Designing a nanobody against an Enterococcaceae topology modulation protein

The target was a topology modulation protein from Enterococcaceae, or possibly one domain of it: MNLQTSKRILIIGSPGSGKSTLAGILEKKLSLPVIHLDQINWKNNKETLSSQEFDEKLISILSSRVWIIDGNYNRTLELRIQAADTVIWLDFPRLLCVYRVLKRYILGKFRESSYGNPNRLEKEFISFIWHFNKTNKPNMLFLMKKYEKNCQFYQIKRPKEIKQLFV

The binder began as this nanobody: QVQLVESGGGSVQAGGSLRLSCAASGVLDDNAIMGWFRQAPGKQREFVAAIRRDRIFIYYADSVKGRFTITRDNAKNTMYLQMDSLKPEDTAVYYCNAPNPTSPTGVQKYWGQGTQVTVSS

In silico complex, binder last:
Amino acid sequence: MNLQTSKRILIIGSPGSGKSTLAGILEKKLSLPVIHLDQINWKNNKETLSSQEFDEKLISILSSRVWIIDGNYNRTLELRIQAADTVIWLDFPRLLCVYRVLKRYILGKFRESSYGNPNRLEKEFISFIWHFNKTNKPNMLFLMKKYEKNCQFYQIKRPKEIKQLFV
Amino acid sequence: QVQLVESGGGSVQAGGSLRLSCAASGVLDDNAIMGWFRQAPGKQREFVAAIRRDRIFIYYADSVKGRFTITRDNAKNTMYLQMDSLKPEDTAVYYCNAPNPTSPTGVQKYWGQGTQVTVSS
Repeated sequence: MNLQTSKRILIIGSPGSGKSTLAGILEKKLSLPVIHLDQINWKNNKETLSSQEFDEKLISILSSRVWIIDGNYNRTLELRIQAADTVIWLDFPRLLCVYRVLKRYILGKFRESSYGNPNRLEKEFISFIWHFNKTNKPNMLFLMKKYEKNCQFYQIKRPKEIKQLFV
Repeated sequence: QVQLVESGGGSVQAGGSLRLSCAASGVLDDNAIMGWFRQAPGKQREFVAAIRRDRIFIYYADSVKGRFTITRDNAKNTMYLQMDSLKPEDTAVYYCNAPNPTSPTGVQKYWGQGTQVTVSS
């Protein structure tokens, strides 16, 4: 994988997946500015932007020649892919996410007296993960195929593979 | 350097149409996104529409979707805004912009001088 010619990089991934960390590394190695979408969504410390105000800020950023954008905001995903020359998708296995949640649940069960929702919490959590991944991953795969001739896509399935971006 | 010149503004009655042009002199790279913005008296400048030279990236503000169409003639290095079903609320000075191709980051933008659009009821 070779990012040295990349100028407009979009980083997508699960919340807490290390998107911001990767953005910081790429900023230093490629000398590209990083924009965190969650930071531009605020009018002030108390109010978020309207969709129109957010979109205006986003278009201004996308009009720049170079950027790294960190953020998911599914409503604007296709627009951002259209503007990017490179998309890095941190697609870590959902089994890893499920394993981590199940491990935490099992450890909590050994240590705590029961609260009344162990089965409901697991069902609701598994359903949430399944429905969330069901919608988001197919949409990302669809967009990758739709725009494969227009930008470079890197689907990173394991944390080890991140090192391959820095050849 | 890139210079941007808008034209095509004028006065029209509500429901009418106008076509704005933004001619760019100078070199723009294939990834440059050109945009239309407008500013009514006493209001903040607002985004209207944007297009990239390859015409894959096209985006409209909600207030103009379905009424305005942005296009580009790459041979003439000119961007167009076809404005149909005009409303008095569309009255503004319309500006085009483009990223500065010589800026390493492209953060600097070139702006045109603006062209007045007036829609009477």

In the starting model, the nanobody's CDR2 and framework lay against target helices bearing the hydrophobic Ile59, Leu62, Leu79 and Ala83. CDR1 and CDR3 reached the neighbouring target loop of Ser64, Arg65 and Val66. Numbering is sequential along each chain and follows no antibody scheme. All structures, and the effect of every mutation, came from computational prediction rather than measurement.

1. The first design put phenylalanine in place of Tyr59 in CDR2 and arginine in place of Pro104 in CDR3. The tyrosine had hydrogen-bonded to target Asp55 and rested against Asp55, Ile59 and Leu79, while the proline grazed target Arg65 and Val66. Predicted binding was essentially unchanged, so the starting nanobody remained the parent sequence. Phe59 kept the packing and Arg104 bonded to the backbone of target Ser31, suggesting that the tyrosine's hydrogen bond was dispensable or its loss offset.

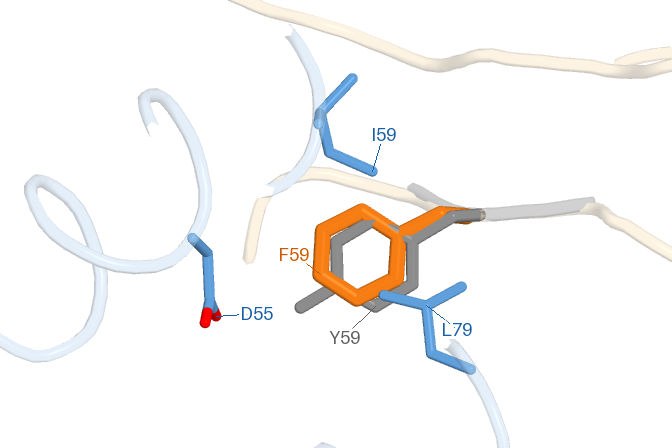
Phenylalanine (orange) in place of Tyr59 (gray), with target Asp55, Ile59 and Leu79 (blue). In every panel, a dashed line is a polar contact in that particular model; the text follows the consensus of the predictions, so the two can differ.

2. In CDR2, valine went in place of Ala50, which had brushed target Ile59, and arginine in place of Tyr59, the partner of target Asp55, Ile59 and Leu79. The design scored below the parent sequence and was dropped. It could not be placed reliably on the target, so there were no contacts to explain the result.

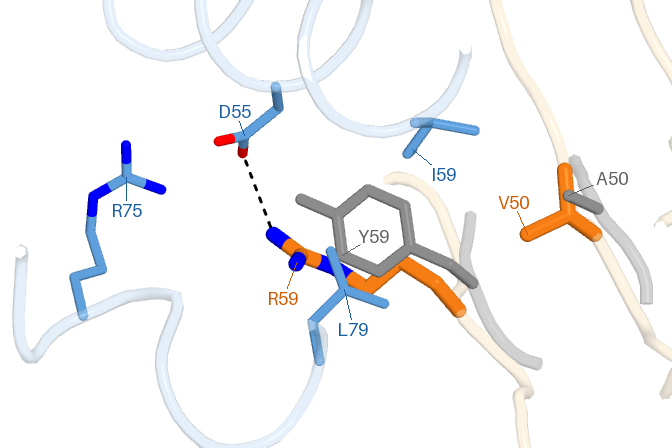
Arginine in place of Tyr59 and valine in place of Ala50, with target Asp55, Ile59, Arg75 and Leu79.

3. Serine was tried in place of Asn31, a CDR1 residue that lay against target Arg8 and hydrogen-bonded to it. Expected affinity hardly moved, and the parent sequence was kept. The shorter serine only skimmed target Arg65, so the bond to Arg8 probably contributed little.

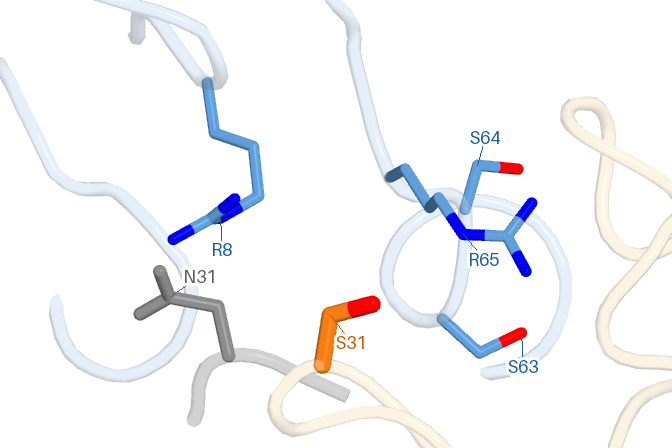
Serine in place of Asn31, with target Arg8, Ser63, Ser64 and Arg65.

4. This design had aspartate in place of Gly106, which sat in CDR3 at the fringe of target Ser64 and Arg65. It scored about level with the parent sequence and was not retained. Asp106 found no stable partner, but the nanobody shifted, bringing its Asn31 to the backbone of target Ser64, its Phe37 to Glu56 and its Pro99 to Ser63, with no apparent net benefit.

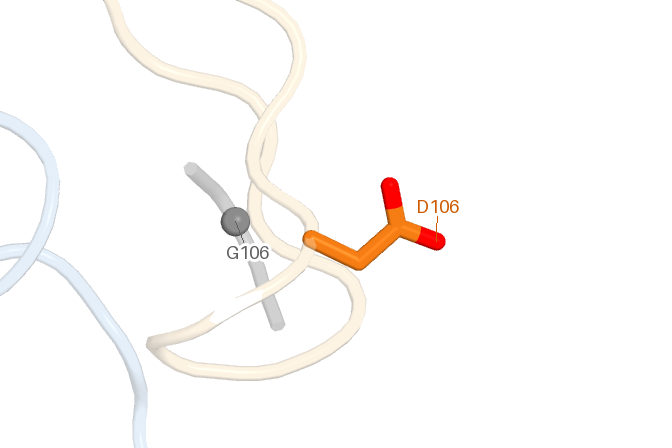
Aspartate in place of Gly106, with the old binder superposed on the new pose.

5. Lysine went in place of Ile56 in CDR2, and tyrosine in place of Pro99 in CDR3. The isoleucine had leaned on target Asn150, and the proline had scarcely reached target Ser63 and Arg65. The pair was predicted to boost binding greatly, and this became the parent sequence. Tyr99 lay against target Ile59 and Ser60, while Lys56 made only glancing contacts. The nanobody shifted, setting its Ile33 on target Ile59 and its Phe37 on Glu56, and bonding its Ile58 backbone to Gln82, while its Asn31 released Arg8. Closer seating on the helices may explain the gain, though neither mutation was tested alone.

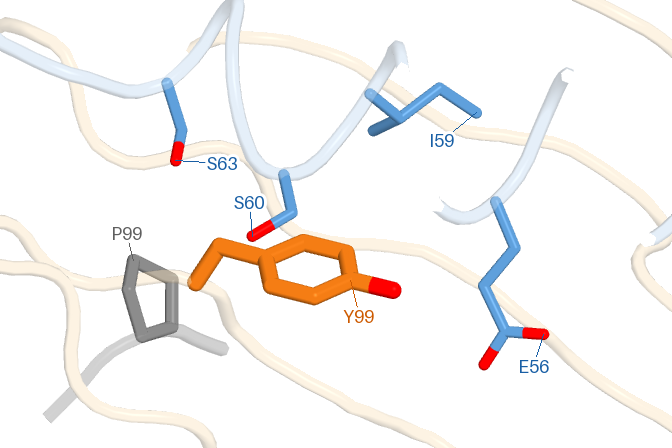
Tyrosine in place of Pro99, with target Glu56, Ile59, Ser60 and Ser63 and the old binder superposed on the new pose.

6. Next came leucine in place of Asn31, now bonded to the backbone of target Ser64, and tyrosine in place of Phe57, whose ring extended from CDR2 onto target Leu62, Leu79, Gln82 and Ala83. The design underperformed in silico and was discarded. Leu31 traded the hydrogen bond for contact with target Arg8 and Arg65, and Tyr57 kept only Leu79 and Gln82. A hydroxyl may suit this largely nonpolar patch poorly, although either mutation could be responsible.

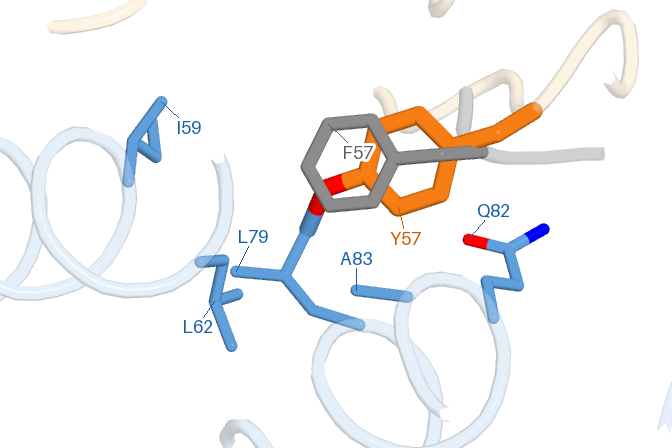
Tyrosine in place of Phe57, with target Ile59, Leu62, Leu79, Gln82 and Ala83.

7. Asparagine was put in place of Asp29 in CDR1, and isoleucine in place of Pro104. The aspartate had formed a salt bridge with target Arg65, and the proline's backbone had paired with that of Arg65 and Val66. These mutations were expected to reduce affinity and were left behind. Both new residues merely grazed the target loop, plausibly because one lacked the charge and the other lacked proline's restraint on the backbone.

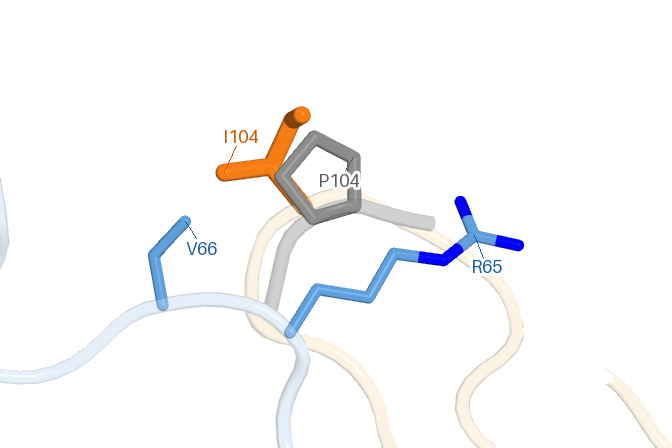
Isoleucine in place of Pro104, with target Arg65 and Val66.

8. Asparagine went in place of both Lys56, loosely beside target Gln82 and Asn150, and Phe57, on the patch around target Leu79. The result was expected to be a much weaker binder and was rejected. Asn56 had no lasting contact, Asn57 held only target Gln82, bonding to its backbone, and binder Arg52 lost its bond to target Ala83. Losing hydrophobic cover at position 57 seemed the likeliest cause, though it was not isolated.

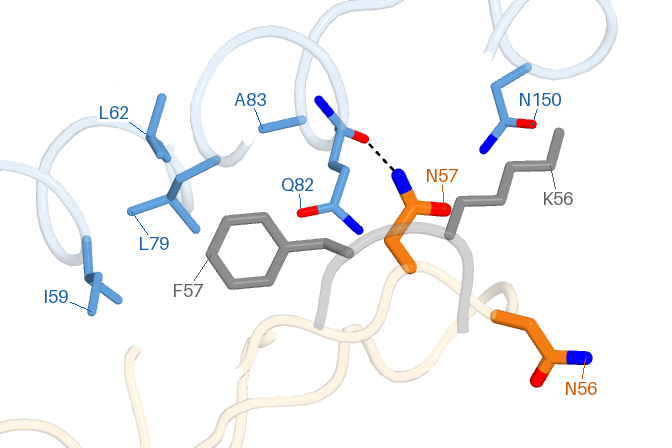
Asparagines in place of Lys56 and Phe57, with target Leu62, Leu79, Gln82, Ala83 and Asn150.

9. In CDR3, glutamine was tried in place of Pro101 and tyrosine in place of Ser103. Both old residues had engaged target Arg65, the proline by packing and the serine through a backbone hydrogen bond. The design scored far below the parent sequence, which stayed. Gln101 touched target Ser64 and bonded to the Arg65 backbone, but Tyr103 had no steady partner and binder Pro104 lost its backbone pairing. CDR3 had probably lost the shape that matched the target loop.

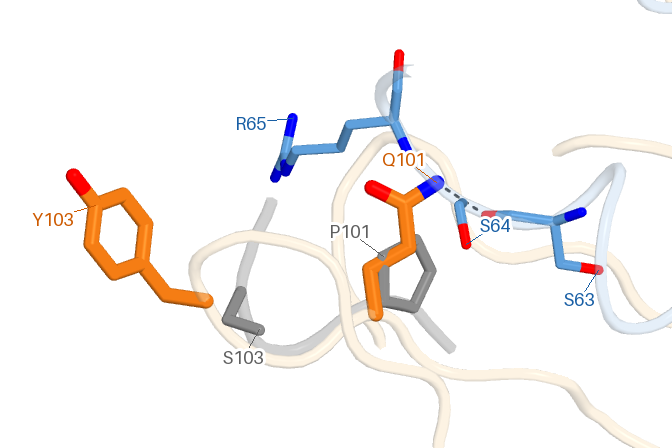
Glutamine in place of Pro101 and tyrosine in place of Ser103, with target Ser63, Ser64 and Arg65.

10. The same two partners of target Arg65 were mutated again, with glycine in place of Pro101 and threonine in place of Ser103. This was predicted to diminish binding and was not adopted. Gly101 made a backbone hydrogen bond to Arg65, which Thr103 only brushed. Exchanging a rigid ring for flexible glycine may have loosened CDR3, but the two effects could not be separated.

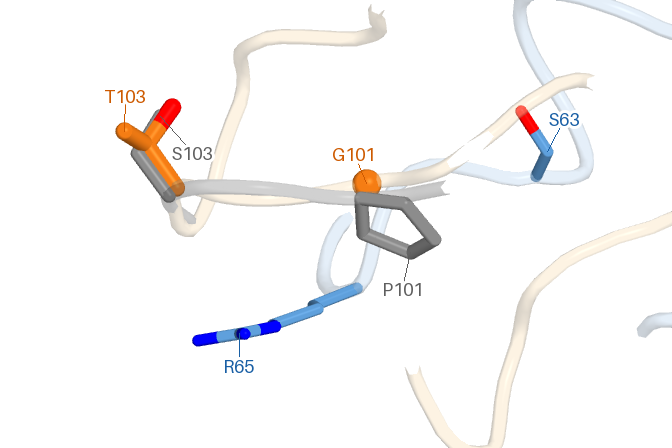
Glycine in place of Pro101 and threonine in place of Ser103, with target Ser63 and Arg65.

11. Histidine went in place of Tyr99, which lay on target Ile59 and Ser60, and valine in place of Thr102, at the edge of target Arg65. No real change in affinity was predicted, and the parent sequence stood. Both residues reproduced the old contacts, suggesting that a smaller ring sufficed at position 99.

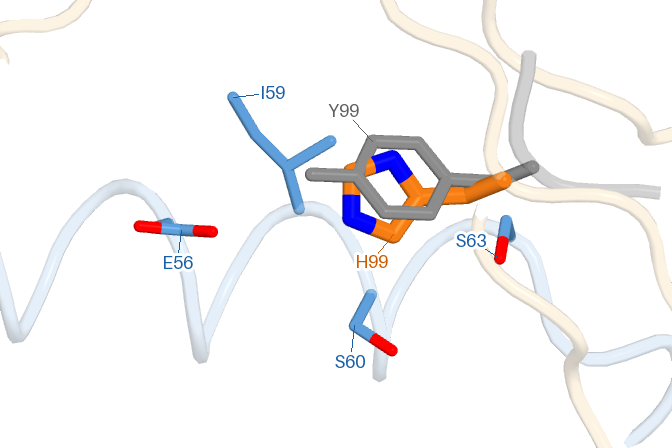
Histidine in place of Tyr99, with target Glu56, Ile59, Ser60 and Ser63.

12. This design carried arginine in place of Lys56, which skirted target Gln82 and Asn150, and tryptophan in place of Tyr59, now resting only on target Leu79. It roughly matched the parent sequence in silico and was set aside. The contacts were unchanged, so the extra bulk apparently found nothing more to hold.

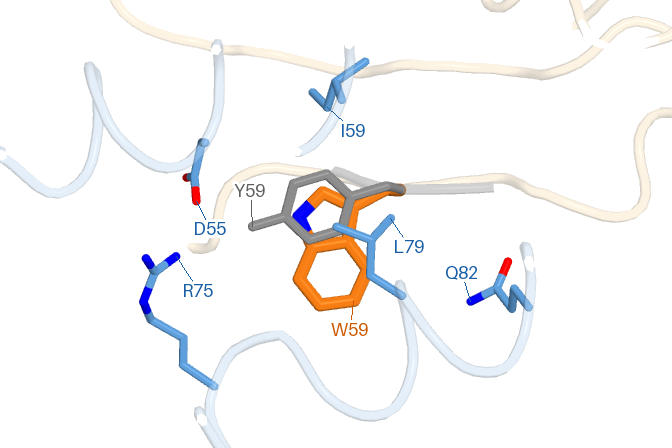
Tryptophan in place of Tyr59, with target Asp55, Ile59, Arg75, Leu79 and Gln82.

13. Threonine alone was tried in place of Tyr59, the neighbour of target Leu79. The design scored about the same as the parent sequence, which was retained. Thr59 still reached Leu79, so a ring seemed unnecessary here. Elsewhere, binder Ser103 lost its backbone bond to target Arg65 without evident cost.

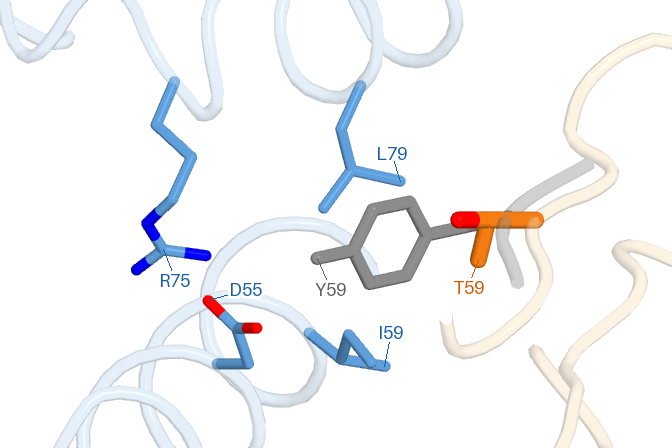
Threonine in place of Tyr59, with target Asp55, Ile59, Arg75 and Leu79.

14. Arginine was tested by itself in place of Lys56, which lightly touched target Gln82 and Asn150. Predicted binding held steady, and lysine stayed. Arg56 only grazed Gln82, consistent with a peripheral position where the two basic side chains were interchangeable.

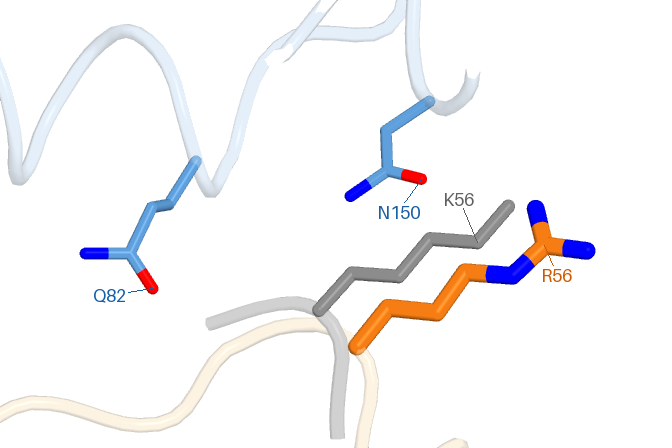
Arginine in place of Lys56, with target Gln82 and Asn150.

15. Threonine went in place of Asp29 and arginine in place of Ser103, which had held target Arg65 by a salt bridge and a backbone bond respectively. Expected to be a weaker binder, the design was dropped. Thr29 hardly reached Arg65, Arg103 pressed a positive charge against it, and binder Pro104 lost its backbone pairing. Replacing attraction with repulsion was a plausible cause.

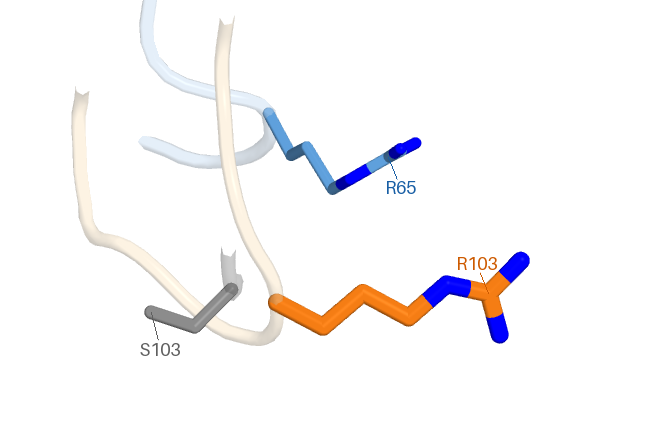
Arginine in place of Ser103, with target Arg65.

16. Asparagine was put in place of Tyr99, which covered target Ile59 and Ser60, and threonine in place of Ser103, with its backbone bond to target Arg65. The design outperformed the parent sequence in silico and replaced it. Asn99 sat against Ser60 and hydrogen-bonded to it, Thr103 only skimmed Arg65, and binder Lys109 gained a salt bridge to target Glu56. The new polar contacts may account for the gain, though neither mutation could be credited alone.

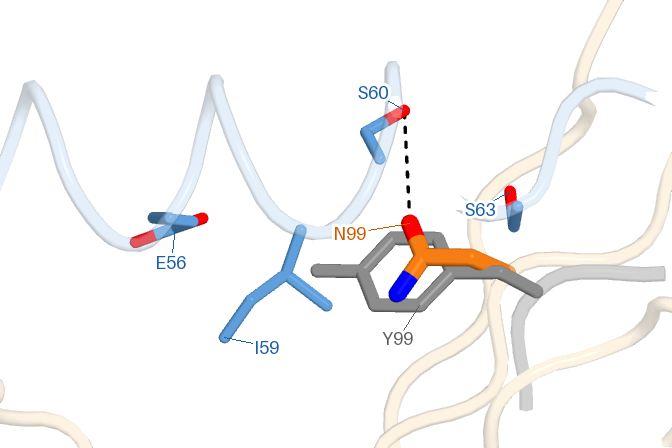
Asparagine in place of Tyr99, with target Glu56, Ile59, Ser60 and Ser63.

17. Leucine went in place of Phe57, then lying on target Leu79, Gln82 and Ala83. The mutation was expected to enhance affinity and entered the parent sequence. Leu57 kept those partners, while binder Lys56 settled against target Asn150 and binder Tyr59 bonded to the backbone of target Arg75. A smaller side chain that remained hydrophobic probably let CDR2 sit closer.

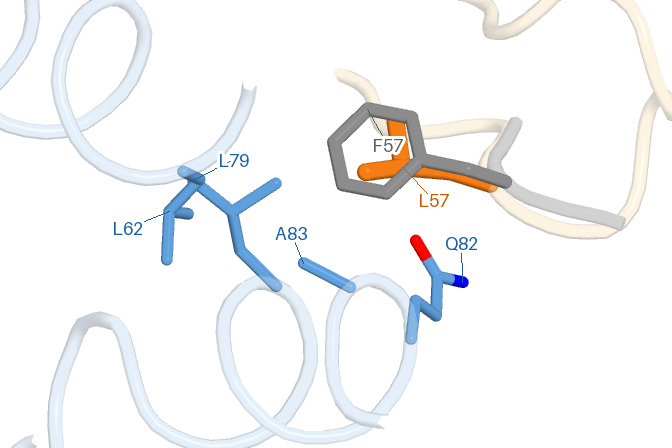
Leucine in place of Phe57, with target Leu62, Leu79, Gln82 and Ala83.

18. Threonine was tried in place of Asn31, now in slight contact with target Arg8 and Ser63 through Arg65, and valine in place of Lys56, against target Asn150. Expected affinity was little altered, and neither mutation was kept. Thr31 met Arg8 and bonded to the Ser63 backbone, and Val56 touched target Tyr147 and Asn150. Added contacts at these margins seemed to matter little.

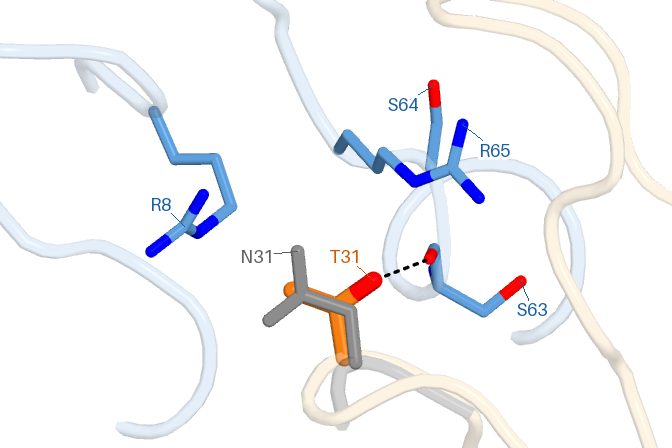
Threonine in place of Asn31, with target Arg8, Ser63, Ser64 and Arg65.

The best overall was design 17, which had a confidently modelled interface and scored far above the starting nanobody. It carried lysine in place of Ile56, leucine in place of Phe57, asparagine in place of Pro99 and threonine in place of Ser103: QVQLVESGGGSVQAGGSLRLSCAASGVLDDNAIMGWFRQAPGKQREFVAAIRRDRKLIYYADSVKGRFTITRDNAKNTMYLQMDSLKPEDTAVYYCNANNPTTPTGVQKYWGQGTQVTVSS

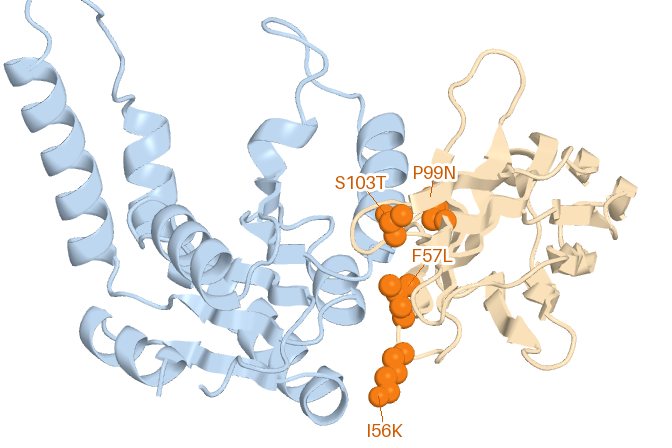
The final complex, with the target pale blue, the binder pale orange and side chains that differ from the start as orange spheres.

Against this target, the predictions favored a hydrophobic centre, with binder Ile33 and Phe47 over target Ile59 and a compact nonpolar residue, leucine rather than phenylalanine, at binder position 57 against target Leu79, Gln82 and Ala83. Around it they favored complementary polar groups: binder Asp29 facing target Arg65, binder Lys109 and Arg45 facing target Glu56, and binder Asn99, introduced together with Thr103, beside target Ser60. They also favored keeping the binder's prolines at 101 and 104 along the target loop, whereas its positions 31, 56 and 59 each accepted several side chains.

The warnings all came from paired mutations and were therefore less certain. In the binder, the predictions disfavored polar groups at 57, loss of the acid at 29, replacement of either of those prolines, bulky or positive residues at 103, and arginine at 59 combined with valine at 50.